# Fitting an antibody to a ferredoxin-type surface

How does an antibody grip a surface where oily side chains sit right beside charges of both signs? That was the problem posed by this 4Fe-4S ferredoxin-type domain-containing protein, whose binding site combined nonpolar groups on helices with loops rich in charged residues. Burying an oily group is usually favorable, but a charge taken out of water needs a new partner.

The target sequence: MKVLELSGGFEVKVLWDRCKGCGYCIDICPRDVLDFSDALNRRGYHPPFAKHPQRCVGCRLCEVICPDFAIYIEERPGTENP

The starting antibody Fv, heavy and light chains: VH: EVQLVESGGGLIQPGGSLRLSCAASGLAFEHFVLSWVRQAPGKGLEWVSVIPLPSLIYYADSVKGRFTISRDNSKNTLYLQMNSLRAEDTAVYYCARKTSSGYSWGQGTLVTVSS VL: DIQMTQSPSSLSASVGDRVTITCQASQDNGMSANWYQQKPGKAPKLLIYDDDKLHTGVPSRFSGSGSGTDFTFTISSLQPEDIATYYCQQSGNGIMTFGQGTRLEIK

Modelled complex:
């Protein structure tokens, strides 16, 4: 399924220092949006980042699985406001 | 380094039932995204089912209503209950785990459906 | 539903040859392709993931490229141990879709 890009999309937000780097959100994403970042947070872990942000369909599975409540989805405001 | 080992394959008559198991090593099994993939003799790979969460399950159309994927997190084991088996279900069945760098696979277990 | 069409279905080449296998998705779902090697009686072995990333321990003679609907797998210099069947694969919404396979033989 292809996400329509003409109206708002979805942004993945990470609470950087809350993450313990477990990778569960990366694994569960059915669109392979996420990967480990190269940088370390203050806890010594590599939090996720949106490697392929355009793939996100807003299913929120990454929110559901995160044991640290460190990742969530925001609906991006559309630039073509009707 | 997670190892996946399938078992439970065998010879069964059409209309029969089998339950396949996939035992996983390692920690955090409850968070594994697990799939069954099959390969008929001399044929290509065909996705069968996936269980990303206990309440979120998808099946290939060819097996809907006949196969049930499940997992027992206390035993680190994935299951595939196969009912109303047909000759077309003859295949090696693999379990596969999704990772950030693709998939890891078990060695497979053979199911032969023949009269 | 996405279909992956792999070409050629079989291929014969000499040691040292450059081998190219292509895979075409029936529509662009924005997803990457993976490539697997499978030898008789064995599980598929992942070689390339995310279009062009080499899986750990895979020799550098293997590579992948592509985007959209067109994906390419290359062996830069064929070795005798590369005799196998090769599959492309794409995932979307938890569903795995495989090409039909390319059987590679040594002349």
């Amino acid at each position: 399924m292809k996400v329509l890009e003409l109206s708002g999309g979805f942004e993945v937000k990470v609470l950087w220092d809350r993450c313990k780097g477990c990778g569960y959100c990366i694994d569960i994403c059915p669109r392979d949006v996420l990967d480990f970042s190269d940088a370390l947070n203050r806890r010594g872990y590599h939090p996720p980042f949106a490697k392929h942000p355009q793939r996100c369909v807003g299913c929120r599975l990454c929110e559901v699985i995160c044991p640290d409540f460190a990742i969530y989805i925001e609906e991006r405001p559309g630039t073509e406001n009707p | 380094e997670v190892q996946l080992v399938e078992s439970g394959g065998g010879l069964i008559q059409p209309g029969g039932s089998l339950r396949l198991s996939c035992a996983a090593s390692g920690l955090a099994f409850e968070h594994f995204v697990l799939s069954w993939v099959r390969q008929a003799p001399g044929k290509g790979l065909e996705w069968v089912s996936v269980i990303p969460l206990p309440s979120l399950i998808y099946y290939a159309d060819s097996v809907k209503g006949r196969f049930t994927i499940s997992r027992d997190n206390s035993k680190n084991t994935l299951y595939l209950q196969m009912n109303s088996l047909r000759a077309e279900d003859t295949a090696v069945y693999y379990c596969a785990r999704k990772t950030s760098s693709g998939y890891s696979w078990g060695q497979g277990t053979l199911v032969t459906v023949s009269s | 539903d996405i279909q992956m069409t792999q070409s050629p279905s079989s291929l014969s080449a000499s040691v040292g040859d450059r081998v190219t296998i292509t895979c075409q998705a029936s529509q662009d779902n924005g997803m990457s392709a993976n490539w697997y090697q499978q030898k008789p009686g064995k599980a598929p072995k992942l070689l390339i993931y995310d279009d062009d990333k080499l899986h750990t321990g895979v020799p550098s003679r293997f590579s992948g490229s592509g985007s959209g609907t067109d994906f390419t797998f290359t062996i830069s210099s064929l070795q005798p141990e590369d005799i196998a069947t090769y599959y492309c694969q794409q995932s979307g919404n938890g569903i795995m879709t495989f090409g039909q396979g390319t059987r590679l033989e040594i002349k």

Residues are numbered sequentially along each chain, not by an antibody numbering scheme. Every structure and outcome here was computed, and none was measured. Each mutant was built on the best design so far and compared with it.

## 1. Heavy K98L

Heavy K98L was expected to hurt binding badly. The lysine, in CDR-H3, had formed a salt bridge with target D32 and hydrogen bonds to the backbone of target D27 and C29. Leucine can do neither, which probably explains why the mutant had no reliable bound model.

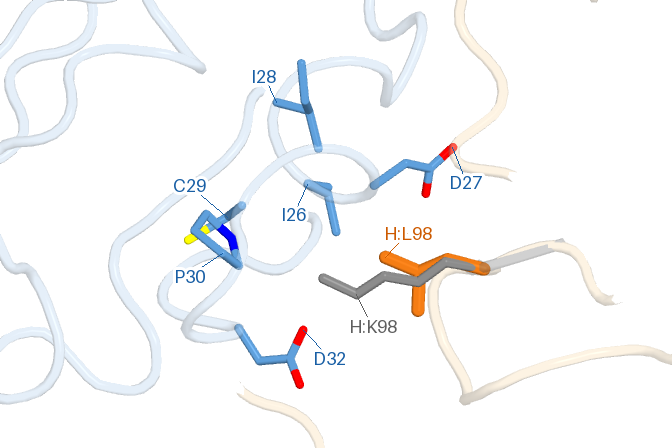
Heavy K98L laid onto the earlier design's pose near target D27, C29 and D32, with the old side chain gray, the new one orange and target residues blue. These views use one predicted model apiece and draw its polar contacts as dashes; the description keeps to bonds found in a majority of the models.

## 2. Heavy T99Q

Next door, heavy T99Q made no real difference to predicted binding. Threonine only grazed target D27, and the longer glutamine did the same. The swap was not kept.

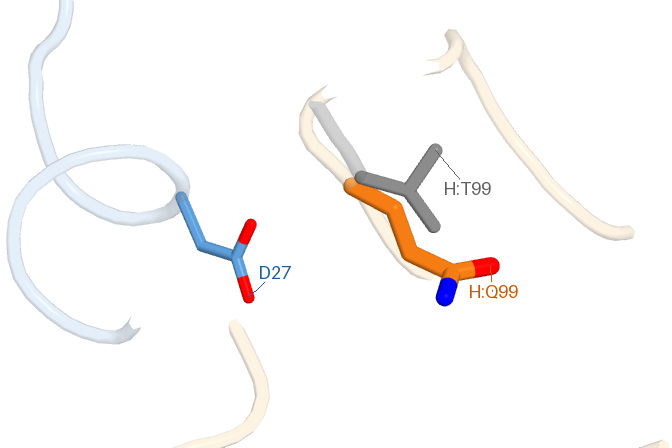
Heavy T99Q beside target D27.

## 3. Heavy T99P + light D50M

Together, heavy T99P + light D50M were expected to hurt severely. Light D50, in CDR-L2, had made a salt bridge with target K51 and a hydrogen bond to target H52, which nonpolar methionine cannot reproduce. Proline, meanwhile, may have distorted CDR-H3 right beside heavy K98. The complex could not be modelled with confidence, and either swap might have been responsible.

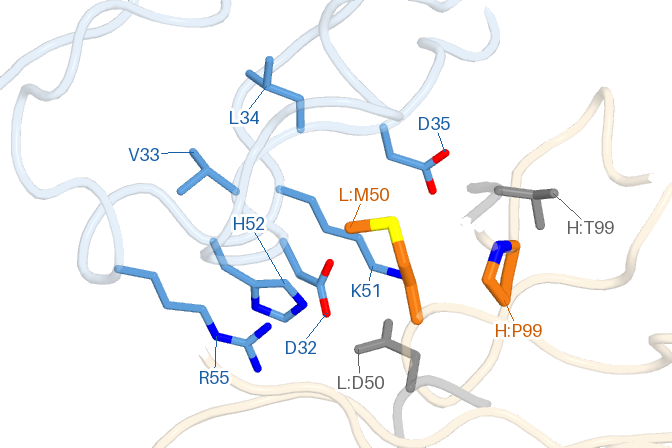
Light D50M and heavy T99P, with target residues including D32, K51 and H52.

## 4. Heavy H31L

A large loss in predicted binding followed heavy H31L. In CDR-H1, the histidine had rested against target Y24. Leucine kept that contact and also reached target I65, while elsewhere light D50 lost its hydrogen bond to target H52. These small shifts did not readily explain so steep a fall.

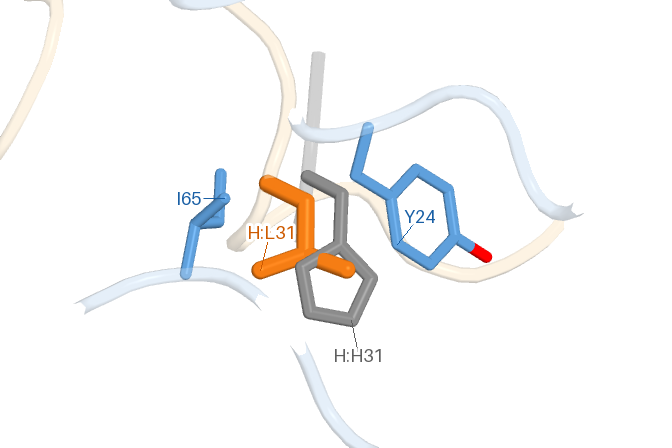
Heavy H31L with target Y24 and I65.

## 5. Light M31Q

Light M31Q was expected to do serious harm. This CDR-L1 methionine had lain against target R31, D32 and R55, and with glutamine no dependable binding arrangement emerged. Charged neighbors might seem to invite a polar residue, but arginine has a stretch of hydrocarbon and a flat face, which flexible, oily methionine probably covered better.

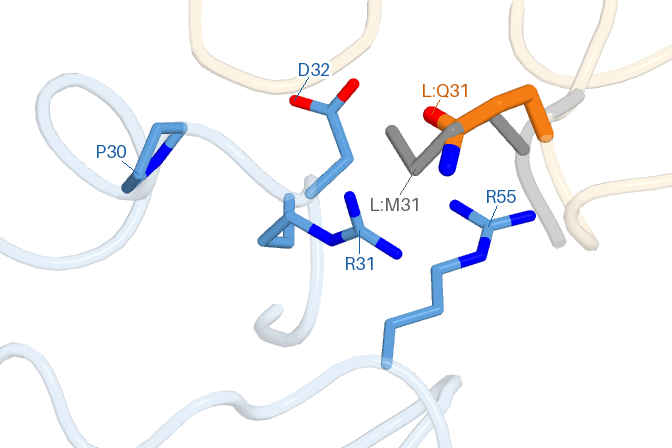
Light M31Q among target P30, R31, D32 and R55.

## 6. Light N93I

The models indicated that light N93I would hurt. The backbone of this CDR-L3 asparagine had been hydrogen-bonded to the backbone of target P30, whereas isoleucine merely brushed target P30 and R31. Isoleucine branches close to the main chain, so it may have disfavored the loop shape that the bond required.

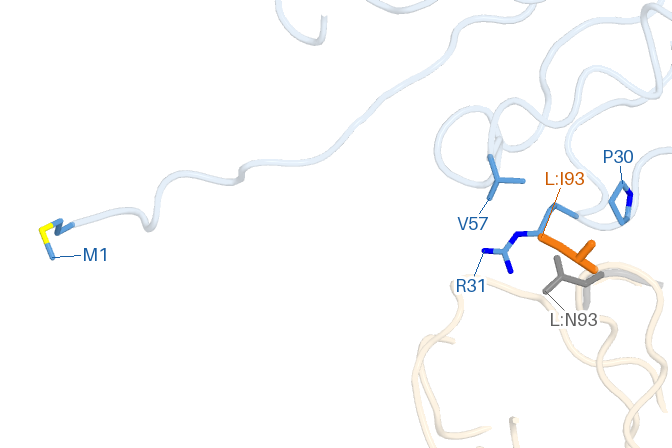
Light N93I near target P30 and R31.

## 7. Heavy H31F

Heavy H31F was expected neither to help nor to hurt, and was set aside. Phenylalanine preserved the histidine's contact with target Y24 and added target I65, just as leucine had. Since only leucine fared badly, a flat aromatic ring may have mattered here, although the contacts alone did not distinguish the two mutants.

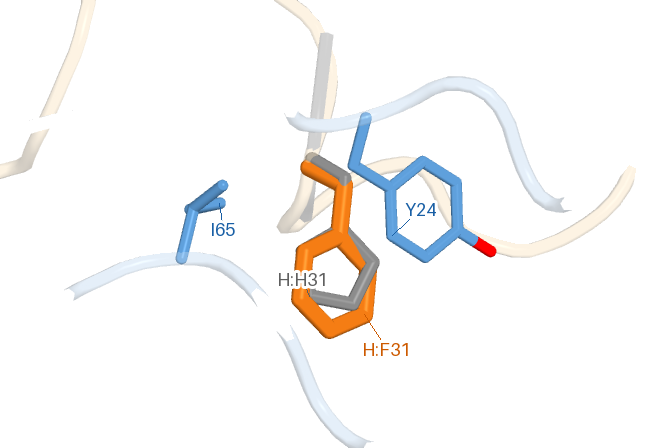
Heavy H31F with target Y24 and I65.

## 8. Heavy K98M

With heavy K98M, predicted binding dropped sharply. Methionine resembles lysine in its long, unbranched shape, but has no charged tip for target D32 or the backbone of target D27 and C29. As with leucine, no convincing complex was found, suggesting that the position needed lysine's charge and hydrogen bonds as well as its reach.

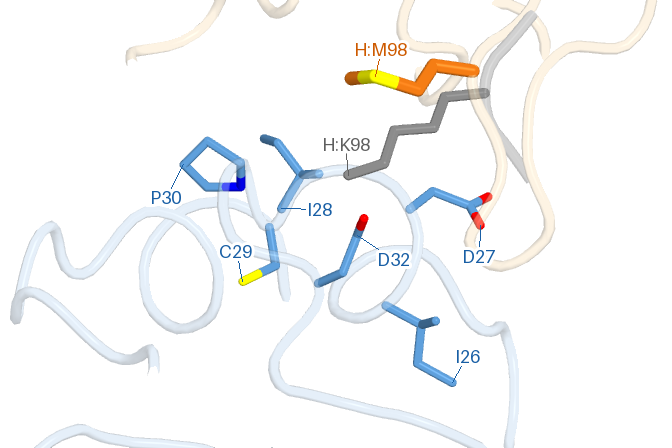
Heavy K98M laid onto the earlier design's pose near target D27, C29 and D32.

## 9. Heavy P54E

Heavy P54E left expected binding about where it was. Neither proline nor glutamate made consistent contact with the target from this spot in CDR-H2, so the new charge apparently had nothing to attract or repel. Proline stayed.

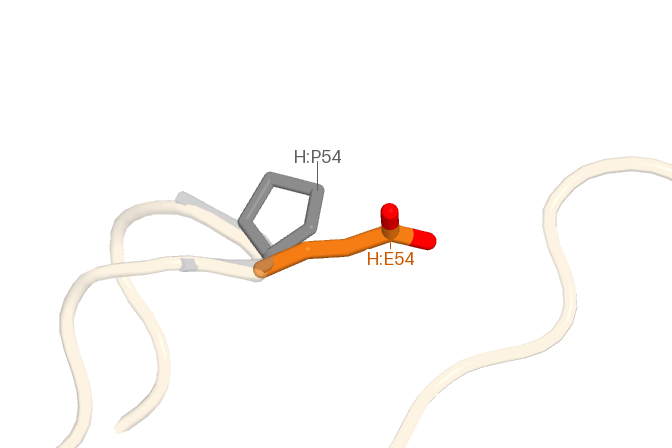
Heavy P54E, with no target residue close enough to be drawn.

## 10. Heavy L56P

Farther along CDR-H2, heavy L56P was expected to hurt. Leucine had made a hydrophobic contact with target L61, while the shorter proline had no lasting contact at all. Both the lost packing and proline's restriction of the backbone could have contributed.

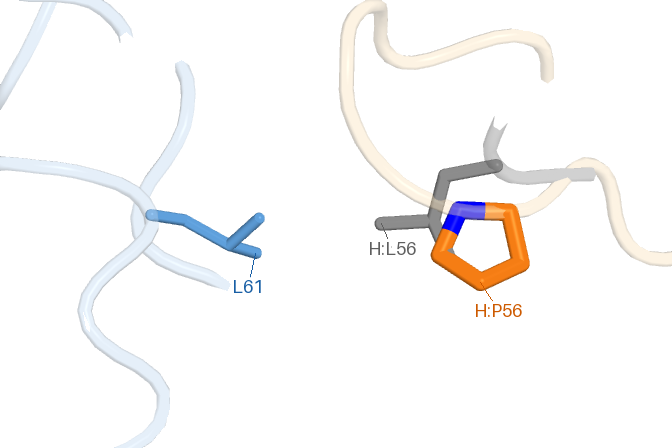
Heavy L56P beside target L61.

## 11. Light S91N

Light S91N was expected to help. Serine at this CDR-L3 position had not consistently reached the target, but asparagine lay against target D32 and hydrogen-bonded to it. The longer amide side chain probably paid off by giving another partner to the carboxylate already paired with heavy K98. This mutant became the best design so far.

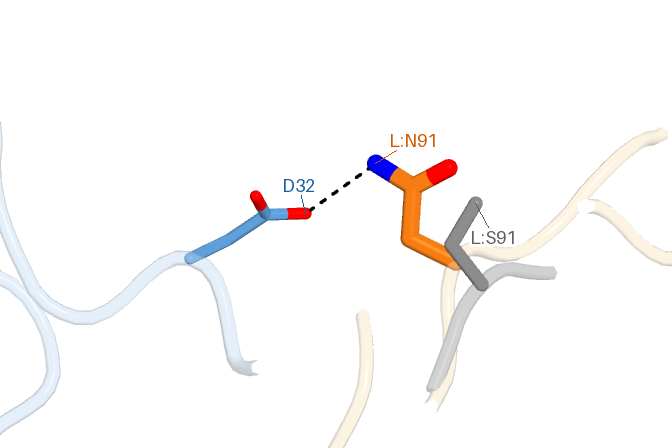
Light S91N beside target D32.

## 12. Heavy S100G + light N93D

Predicted binding improved with heavy S100G + light N93D. In CDR-H3, glycine kept serine's backbone hydrogen bond to target D27 but gave up its contact with target F36. Light D93 retained the backbone bond to target P30 and added a salt bridge with target R31.

Nearby, heavy S101 settled against target D32. Heavy V33 lost its packing with target D27, as did light N91 with target D32, though the latter's hydrogen bond survived. Glycine's flexibility or the new charge pair could have helped, and this mutant could not separate them. Both swaps were carried forward.

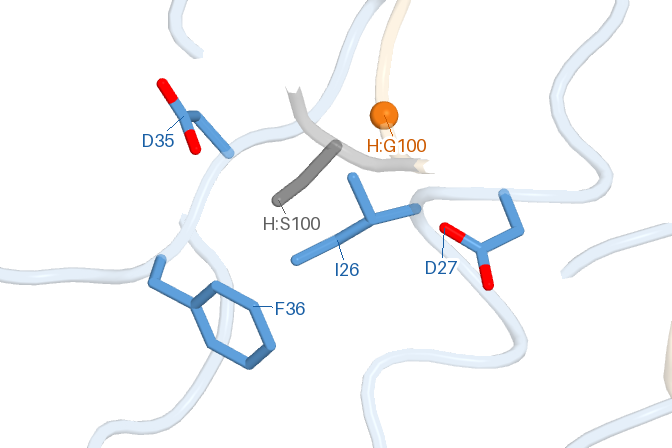
Heavy S100G with target I26, D27, D35 and F36.

## 13. Heavy L53K

Little change in binding was expected from heavy L53K. The CDR-H2 leucine had packed against target I28, whereas lysine only skimmed target L61 and V64. Packing returned between heavy V33 and target D27, and between light N91 and target D32. Either that compensated or the leucine had contributed little. The swap was not adopted.

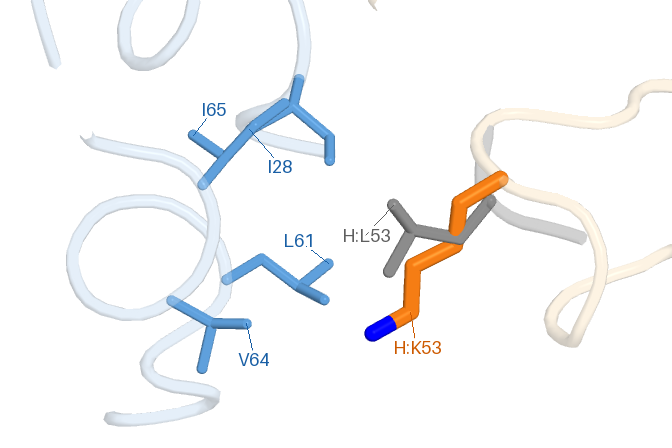
Heavy L53K near target I28, L61, V64 and I65.

## 14. Light G94W

For light G94W, the prediction was that it would help. Glycine in CDR-L3 had scarcely met target P30. Tryptophan lay against target P30 and L61 and hydrogen-bonded to the backbone of target I28. Its indole ring offers a broad nonpolar face and an NH donor, a likely match for an oily patch beside an available carbonyl. The mutant took over as the best design so far.

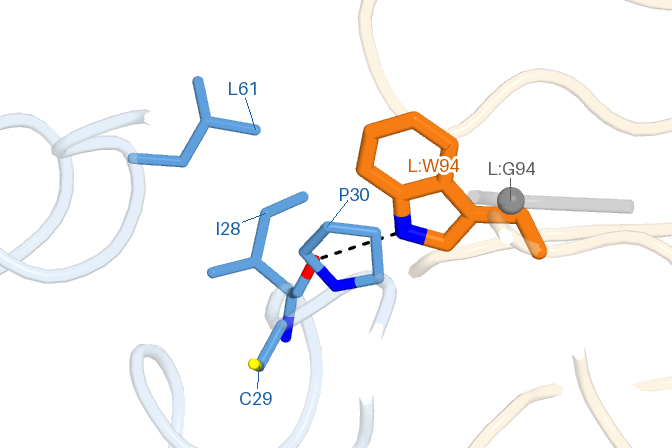
Light G94W with target I28, C29, P30 and L61.

## 15. Light D93N

Light D93N, which restored the original residue, was expected to be roughly neutral. The salt bridge with target R31 disappeared, the backbone bond to target P30 remained, and light N29 gained a backbone hydrogen bond to target R31. The charge thus seemed dispensable. That pointed toward heavy S100G as the source of the gain in mutant 12, though the tryptophan added since made the inference less certain. Aspartate was retained.

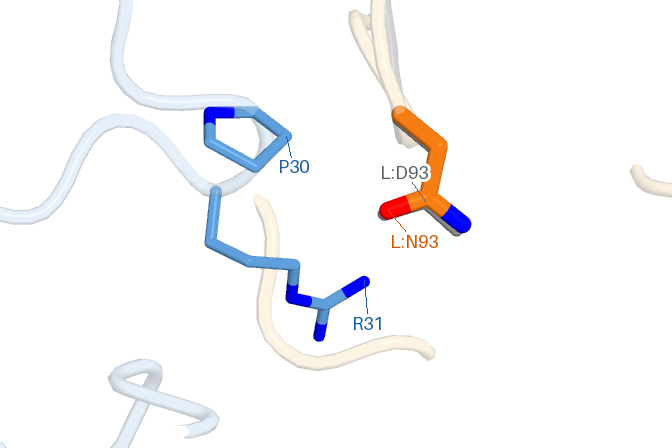
Light D93N beside target P30 and R31.

## The resulting design

The best design overall came from mutant 14 and carried heavy S100G with light S91N + N93D + G94W. Its interface was modelled with confidence, and it was predicted to bind far better than the starting antibody.

Its sequences: VH: EVQLVESGGGLIQPGGSLRLSCAASGLAFEHFVLSWVRQAPGKGLEWVSVIPLPSLIYYADSVKGRFTISRDNSKNTLYLQMNSLRAEDTAVYYCARKTGSGYSWGQGTLVTVSS VL: DIQMTQSPSSLSASVGDRVTITCQASQDNGMSANWYQQKPGKAPKLLIYDDDKLHTGVPSRFSGSGSGTDFTFTISSLQPEDIATYYCQQNGDWIMTFGQGTRLEIK

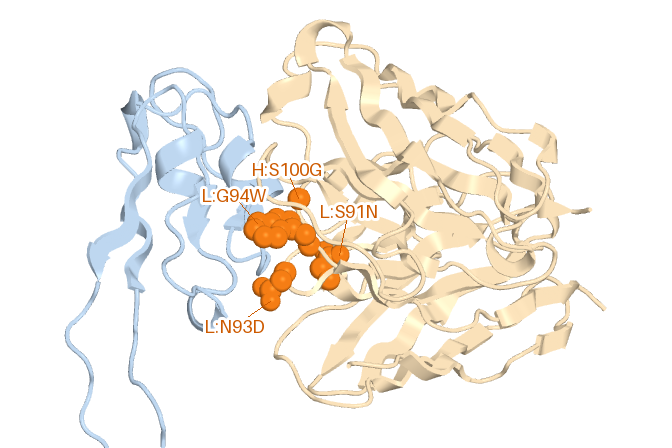
The whole final complex, with the target pale blue, the antibody pale orange and side chains that differ from the start shown as orange spheres.

## What this target wants

The predictions favored an interface centered on target D27 through D32. That meant a positively charged hydrogen-bond donor at heavy 98, an amide at light 91 for target D32, and tryptophan at light 94 to cover target P30 and L61 while bonding to the backbone. Light 93 did well with either asparagine or aspartate, both of which preserved its backbone bond, and glycine probably suited heavy 100.

Around that center, the models preferred methionine at light 31 against the target's arginines and an aromatic ring at heavy 31 against target Y24. Aspartate at light 50 was a sensible partner for target K51 and H52, though it was never swapped alone. Heavy 53, 54 and 99 each tolerated a polar replacement without gaining from it.

The predictions argued against an oily residue at heavy 98, leucine at heavy 31, glutamine at light 31, isoleucine at light 93, proline at heavy 56, and the pairing of heavy T99P + light D50M.